Design review of a minibinder against a Halomicroarcula DUF433 protein

The target was a DUF433 domain-containing protein from Halomicroarcula, possibly a single domain of it. Its site was mostly helical and mixed hydrophobic side chains with charged ones, many of them acidic.

Target sequence: MGQHRHLDLSGSEPAIAGTRISVLDVYHISSELDDEEAEKTLFDDWDLNEEQVEAALSYYRENESEMRDIQEQKSEAVNS

Starting binder, 75 residues: SSIRDKILEDFKRYVRENGFDPEEPSWVVLQKAAVKLYDPDASEEEIVRSIKERFPYVGEKIARAFARILRKYAQ

Here is the predicted structure of the unmutated complex.
Amino acid sequence: MGQHRHLDLSGSEPAIAGTRISVLDVYHISSELDDEEAEKTLFDDWDLNEEQVEAALSYYRENESEMRDIQEQKSEAVNS
Amino acid sequence: SSIRDKILEDFKRYVRENGFDPEEPSWVVLQKAAVKLYDPDASEEEIVRSIKERFPYVGEKIARAFARILRKYAQ
């Protein structure tokens, strides 16, 4: 299965190791933008590589329940 | 500059004025996704709903502020 060497799982949510970019951020960019704009954001603006992005998206797919819980927890914090 | 660029500039200004970093990844996600909701025929309420459906963690205040910025360019 995918290695977590590109991810930091020690914080409040899964993130790309060495960055403040979360798995959820990568997921939303990939799902909300067309391919060209998503690739520009991930690879050019955020200076990620394909392995980091693949690790994040694989983590999301393999852990959908956790990722949904994280989104709900963030919604409660922002709304309060 | 394009309408898209003007909207993005206004989003950044709003985020900054409220004490946040518009370049933080979660804010970048919201700005880039929300600018795609620009629709001169969509009501403020429809835009607020669309934002909250896509981003459950975004609260009413932020969703409405972004919707109003989009509506500014629809008039």
């Amino acid at each position: 299965m995918g290695q977590h060497r590109h991810l930091d799982l020690s914080g409040s949510e899964p993130a790309i190791a060495g960055t403040r970019i979360s798995v959820l951020d990568v997921y939303h960019i990939s799902s909300e933008l067309d391919d060209e704009e998503a690739e520009k954001t991930l690879f050019d603006d955020w200076d990620l590589n394909e392995e980091q992005v693949e690790a994040a998206l694989s983590y999301y797919r393999e852990n959908e329940s956790e990722m949904r819980d994280i989104q709900e927890q963030k919604s409660e914090a922002v709304n309060s | 500059s394009s309408i898209r660029d003007k909207i993005l500039e206004d989003f950044k200004r709003y985020v900054r004025e409220n004490g946040f970093d518009p370049e933080e990844p979660s804010w970048v996600v919201l700005q880039k996704a929300a600018v795609k909701l620009y629709d001169p025929d969509a009501s403020e309420e429809e835009i607020v709903r669309s934002i909250k459906e896509r981003f459950p963690y975004v609260g009413e205040k932020i969703a409405r502020a972004f919707a109003r910025i989009l509506r500014k360019y629809a008039q």

At the start, binder helix 2 lay against target Ile21, Ile29, Leu33 and Trp46, while helix 3 and the following loop reached target His28, Glu32 and the helix bearing Lys74. Every structure and binding outcome described here was predicted by computation, not measured. Each mutant was made from, and compared with, the best design so far, called the parent sequence.

1. Histidine in place of Phe20 and aspartate in place of Glu24, both in a loop, with isoleucine in place of Ala33 in helix 2, were predicted to improve binding. Asp24 formed a salt bridge with target Arg20, which glutamate had only grazed. The larger Ile33 reached target His28 as well as Glu32, while position 20 made no stable contact before or after. Either new contact could have helped, and all three mutations entered the parent sequence.

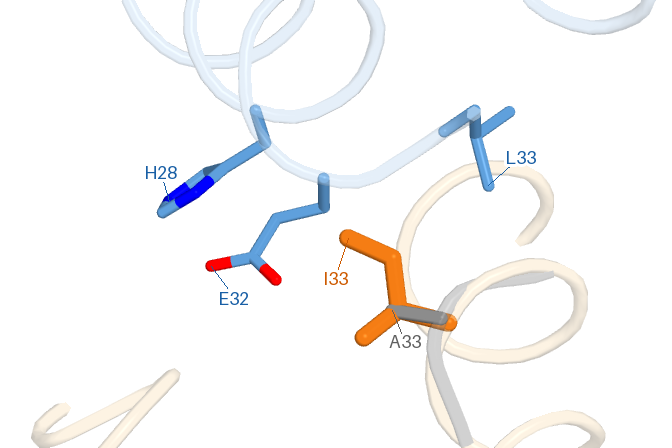
Isoleucine (orange) in place of Ala33 (gray), with target His28, Glu32 and Leu33 in blue. Here and below, any dashes link polar atoms that lie close in one sampled model; a bond that most other predictions lack is treated as absent in the text.

2. With tryptophan in place of Pro25 and histidine in place of Val29, both in helix 2, the mutant ranked far worse. The original pair had covered target Ile21, Asp25, His28, Ile29 and Trp46, whereas the mutant could not be placed reliably on the target. One or both larger rings probably did not fit.

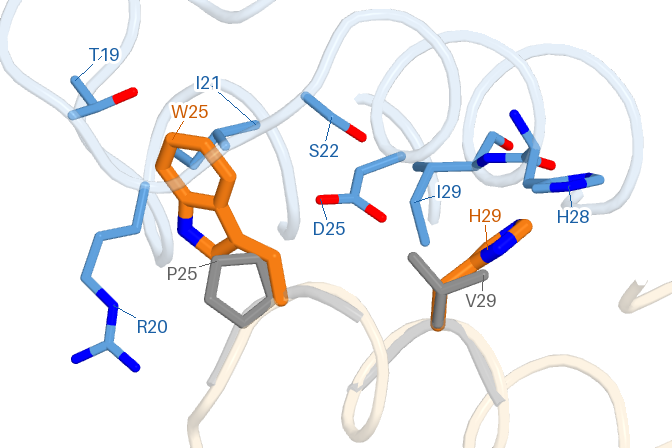
Tryptophan in place of Pro25 and histidine in place of Val29, overlaid on the parent's pose near target Ile21, Asp25, His28 and Ile29.

3. Glutamate in place of Arg54 in helix 3 and aspartate in place of Tyr57 in the next loop were together predicted to be harmless, but brought no gain and were not kept. A salt bridge to target Glu32 became a pairing of like charges, and position 57 held target Lys74 but lost Gln71. The contacts did not explain why this cost so little.

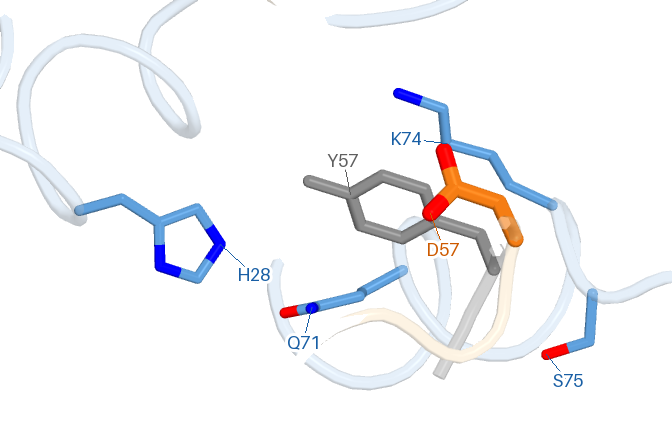
Aspartate in place of Tyr57, with target His28, Gln71, Lys74 and Ser75.

4. Tyrosine in place of Lys36, in helix 2, was predicted to impair binding. The ring still lay against target Leu33 and added a hydrogen bond to Asp34, but binder Phe55 lost contact with target His28. Removing a positive charge near an acidic surface may have outweighed the new bond.

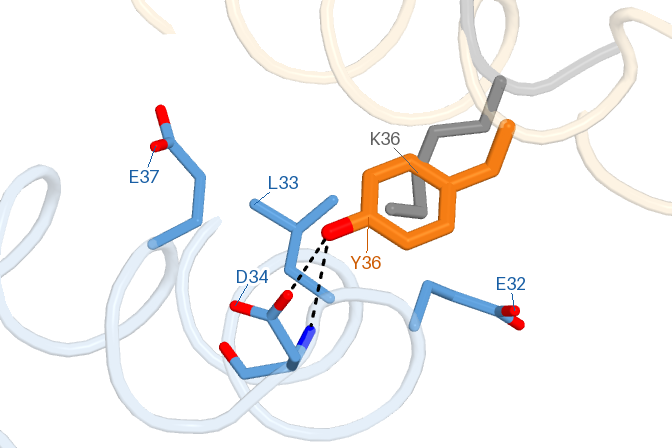
Tyrosine in place of Lys36, beside target Leu33, Asp34 and Glu37.

5. With methionine in place of Phe55, in the loop after helix 3, the modelled interface improved. Both side chains rested on target His28, but binder Tyr57 now reached that histidine too. A flexible chain may have left more room for its neighbour than the rigid ring had. This mutant became the parent sequence.

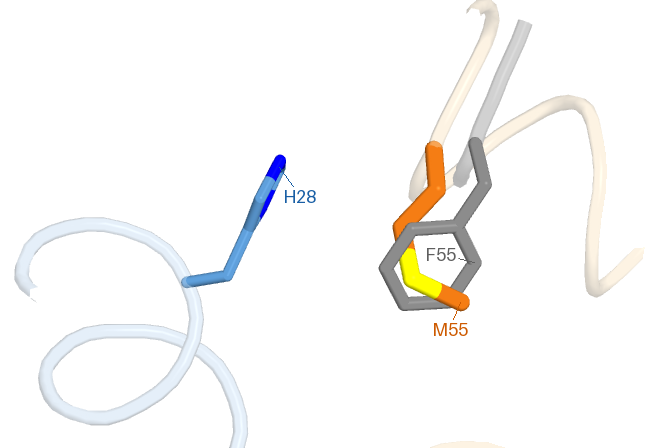
Methionine in place of Phe55, beside target His28.

6. Leucine in place of Arg54 and tryptophan in place of Tyr57 gave a mutant that was inferior by the score. Leu54 gave up the salt bridge to target Glu32. Trp57 stayed against target His28 and Lys74 but lost Leu24, Gln71, Ser75 and the hydrogen bond to His28, and binder Met55 also left His28. Since mutant 3 had tolerated losing the bridge, disturbed loop packing seemed the likelier cause.

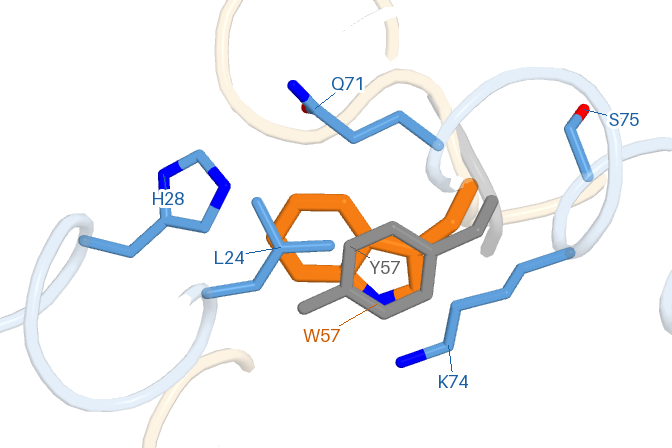
Tryptophan in place of Tyr57, among target Leu24, His28, Gln71 and Lys74.

7. Asparagine in place of Lys36, with glutamate in place of Arg54, was predicted to be harmful. Asn36 exchanged contact with target Leu33 for a hydrogen bond to Glu37, and Glu54 faced the like charge of target Glu32. The binder loop also loosened its hold on target His28. Both mutations made the binder more negative, which plausibly suited this acidic patch poorly.

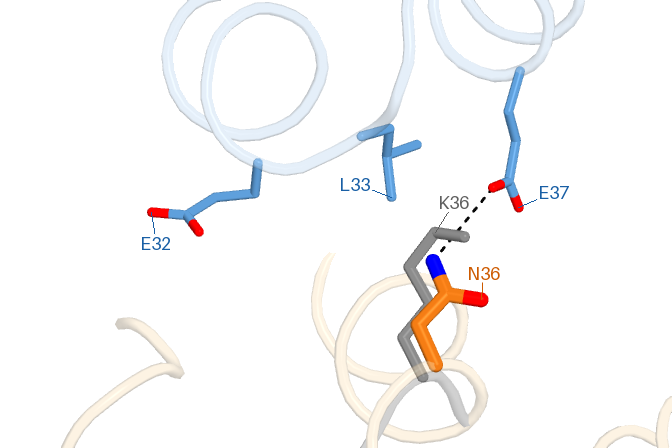
Asparagine in place of Lys36, with target Glu32, Leu33 and Glu37.

8. Arginine in place of Val29, alone in helix 2, ranked far worse. Valine had nestled among target Asp25, His28, Ile29 and Trp46, and with arginine no dependable binding arrangement emerged. Despite the nearby aspartate, the space was probably too tight and too hydrophobic for a long, charged chain.

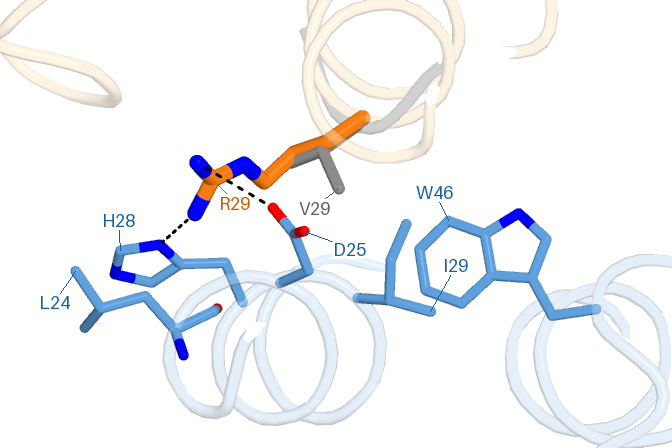
Arginine in place of Val29, with target Asp25, His28, Ile29 and Trp46.

9. With glutamate in place of Asp24 in the loop and asparagine in place of Lys32 in helix 2, the modelled interface deteriorated sharply. Returning to glutamate broke the salt bridge with target Arg20, and Asn32 retained target Leu33 but not Thr41. Asparagine lacks lysine's long hydrocarbon stem, which may have mattered, although the two effects could not be separated.

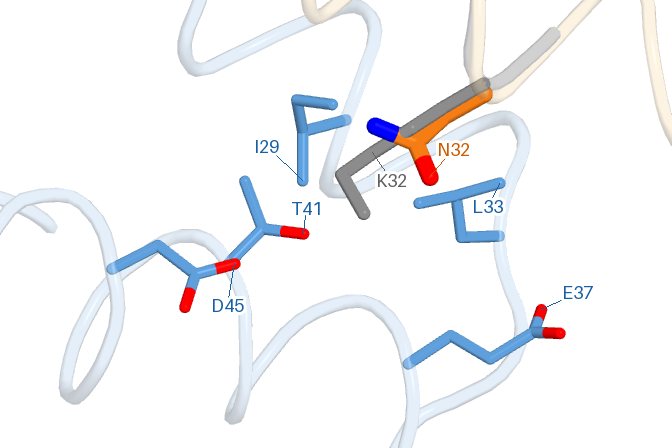
Asparagine in place of Lys32, near target Leu33, Thr41 and Asp45.

10. Valine in place of Leu30 and phenylalanine in place of Lys32, both in helix 2, were predicted to impair binding greatly. Position 30 had no lasting target contact in either form, and Phe32 met target Leu33 but lost Thr41. Binder Val29, Arg54 and Met55 each lost packing as well, suggesting that the bulky ring or a change within the binder's fold had shifted the interface.

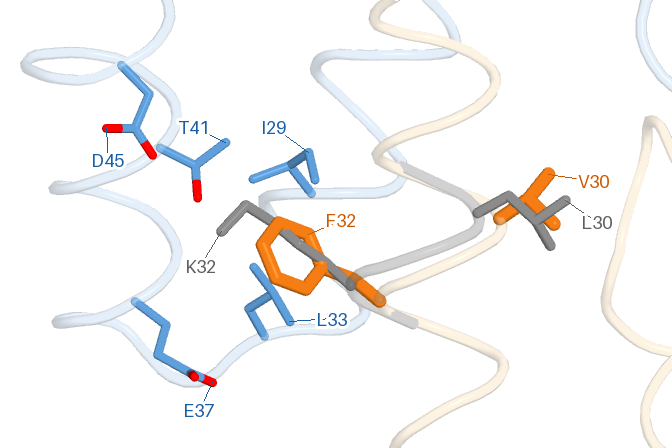
Phenylalanine in place of Lys32 and valine in place of Leu30, with target Ile29, Leu33 and Thr41.

11. A mutant with tyrosine in place of Arg4 in helix 1, serine in place of Val28 in helix 2 and tryptophan in place of loop residue Pro56 was far inferior by the score. Tyr4 lost the salt bridge to target Glu37, and the small, polar Ser28 no longer met target Trp46. Trp56 traded a backbone hydrogen bond to target Ser75 for contacts with Gln71 and Glu72. Lost packing on Trp46 was one plausible cause among several.

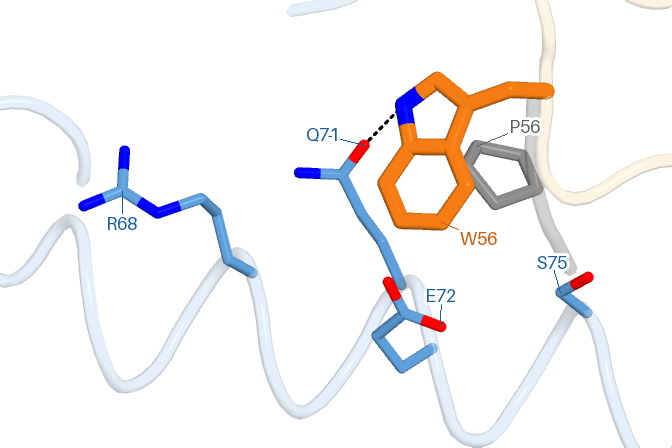
Tryptophan in place of Pro56, beside target Gln71, Glu72 and Ser75.

12. Leucine in place of both Lys32 and Met55 was predicted to be helpful, and the pair joined the parent sequence. Each kept its target partners, Leu33 and Thr41 for position 32 and His28 for position 55. Binder Pro25 gained target Asp25, although Val29 lost target Trp46 and Tyr57 its hydrogen bond to His28. Leucine may have fitted the same surfaces better, but the contacts offered no clear explanation.

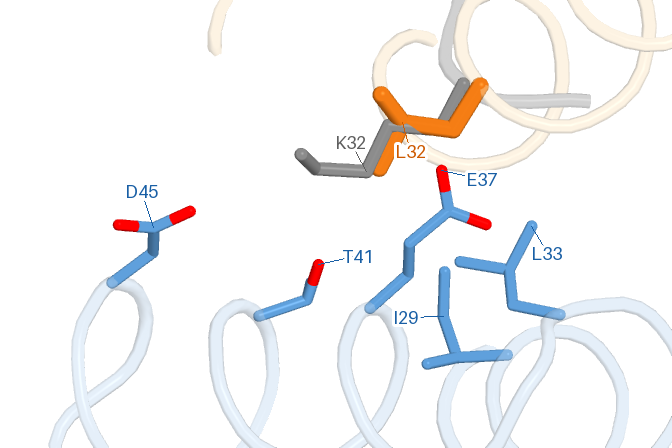
Leucine in place of Lys32, with target Ile29, Leu33 and Thr41.

13. Lysine in place of both Arg4 and Leu32 ranked about the same, so the parent sequence stood. Position 4 lost only a marginal contact with target Glu37. Lys32 lay along target Leu33 and Thr41, adding a hydrogen bond to Thr41 and a salt bridge to Asp45. Either residue apparently served at position 32, hinting that Leu55 had contributed to the previous gain.

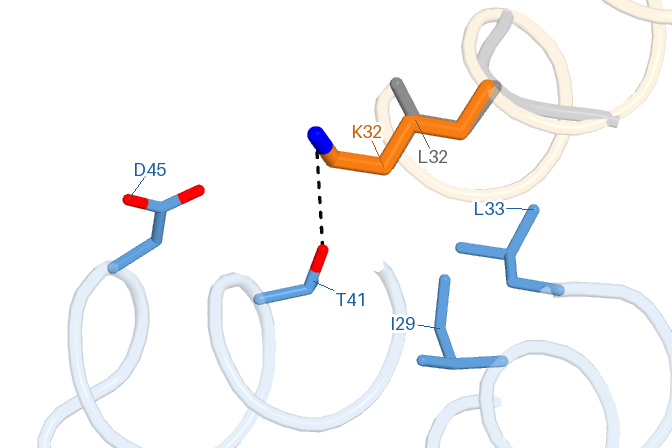
Lysine in place of Leu32, near target Leu33, Thr41 and Asp45.

14. Lysine in place of Arg4, with alanine in place of Pro25, left the ranking essentially unchanged and was not adopted. Lys4 again made no stable contact, while Ala25 preserved proline's contacts with target Ile21, Asp25 and Trp46. A small side chain seemed sufficient there, even without the ring.

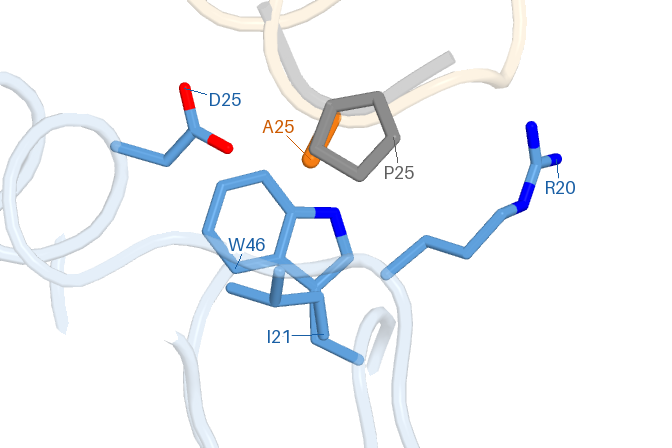
Alanine in place of Pro25, with target Ile21, Asp25 and Trp46.

15. Alanine in place of Pro25, with glutamate in place of both Lys36 and loop residue Val58, was predicted to impair binding. Ala25 again kept its contacts, and position 58 still only brushed target Val78 and Asn79. Lys36 had rested on target Leu33 and paired with Glu37, whereas Glu36 set a negative charge beside that acid. This reversal was the likeliest cause.

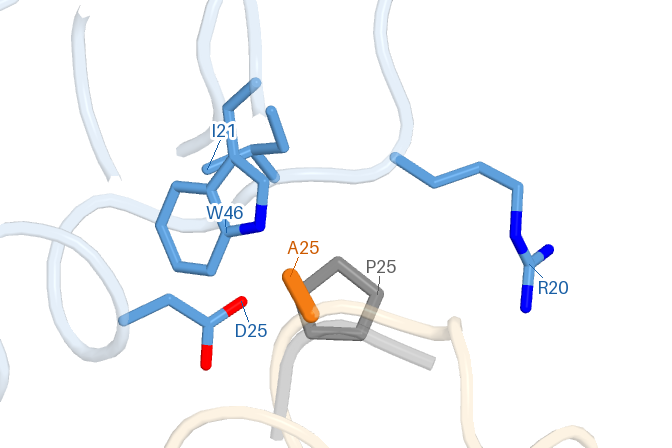
Alanine in place of Pro25, near target Arg20, Ile21, Asp25 and Trp46.

16. Three loop mutations, arginine in place of Asp24, tryptophan in place of Tyr57 and lysine in place of Val58, together ranked worse. Arg24 put a positive charge next to target Arg20 where a salt bridge had been, Trp57 lost target Leu24, and Lys58 stayed peripheral. The first two changes echoed mutants 9 and 6, and either could have been responsible.

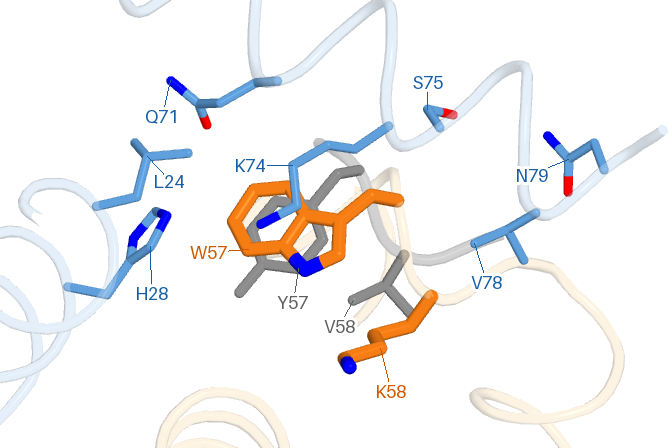
Tryptophan in place of Tyr57 and lysine in place of Val58, with target Leu24, His28, Lys74 and Val78.

17. Glutamate in place of Ile33 in helix 2, with lysine in place of Glu60 and arginine in place of Lys61 in helix 4, was predicted to be very harmful. No reliable complex was obtained. Ile33 had pressed against target Glu32, while Glu60 had only skimmed target Asn79 and Lys61 had no steady partner. Repulsion between binder Glu33 and target Glu32 was therefore a reasonable, though unisolated, explanation.

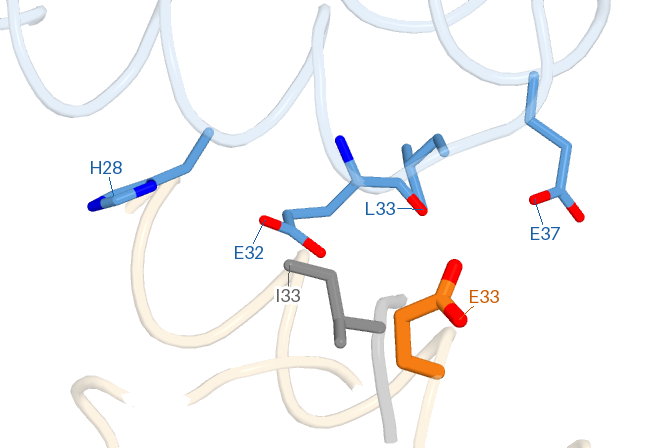
Glutamate in place of Ile33, beside target His28, Glu32 and Leu33.

The best design was mutant 12, which ranked far better than the start and had a confidently predicted interface. It carried His20, Asp24, Leu32, Ile33 and Leu55.

Final binder: SSIRDKILEDFKRYVRENGHDPEDPSWVVLQLIAVKLYDPDASEEEIVRSIKERLPYVGEKIARAFARILRKYAQ

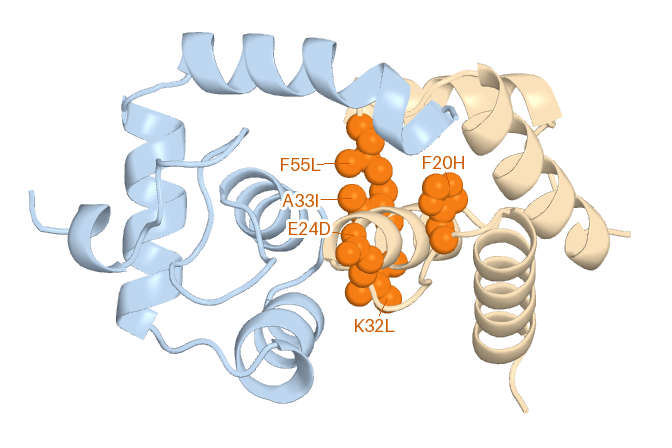
The final complex, with the target pale blue, the binder pale orange and side chains that differ from the start as orange spheres.

The predictions favored a compact hydrophobic face on binder helix 2: proline or alanine at position 25 against target Ile21 and Trp46, valine at 28 on Trp46, and valine at 29 against target Asp25, His28 and Ile29. Position 32 suited leucine or lysine, both able to span target Leu33 and Thr41, and isoleucine at 33 covered target Glu32. In the later loop, they preferred methionine or leucine to phenylalanine at 55, beside target His28, and retained tyrosine at 57, although aspartate was tolerated there in one pairing.

Around that face, the predictions favored complementary charge, with binder Asp24 opposite target Arg20 and binder Lys36 near target Glu37. The bridge from binder Arg54 to target Glu32 appeared less essential. The clearest things to avoid were arginine at 29 and tyrosine at 36, each tested alone. Combined mutants also argued against bulky rings at 25, 29 or 32, short polar residues at 28 or 32, tryptophan at 57, arginine at 24, and acids at 33 or 36.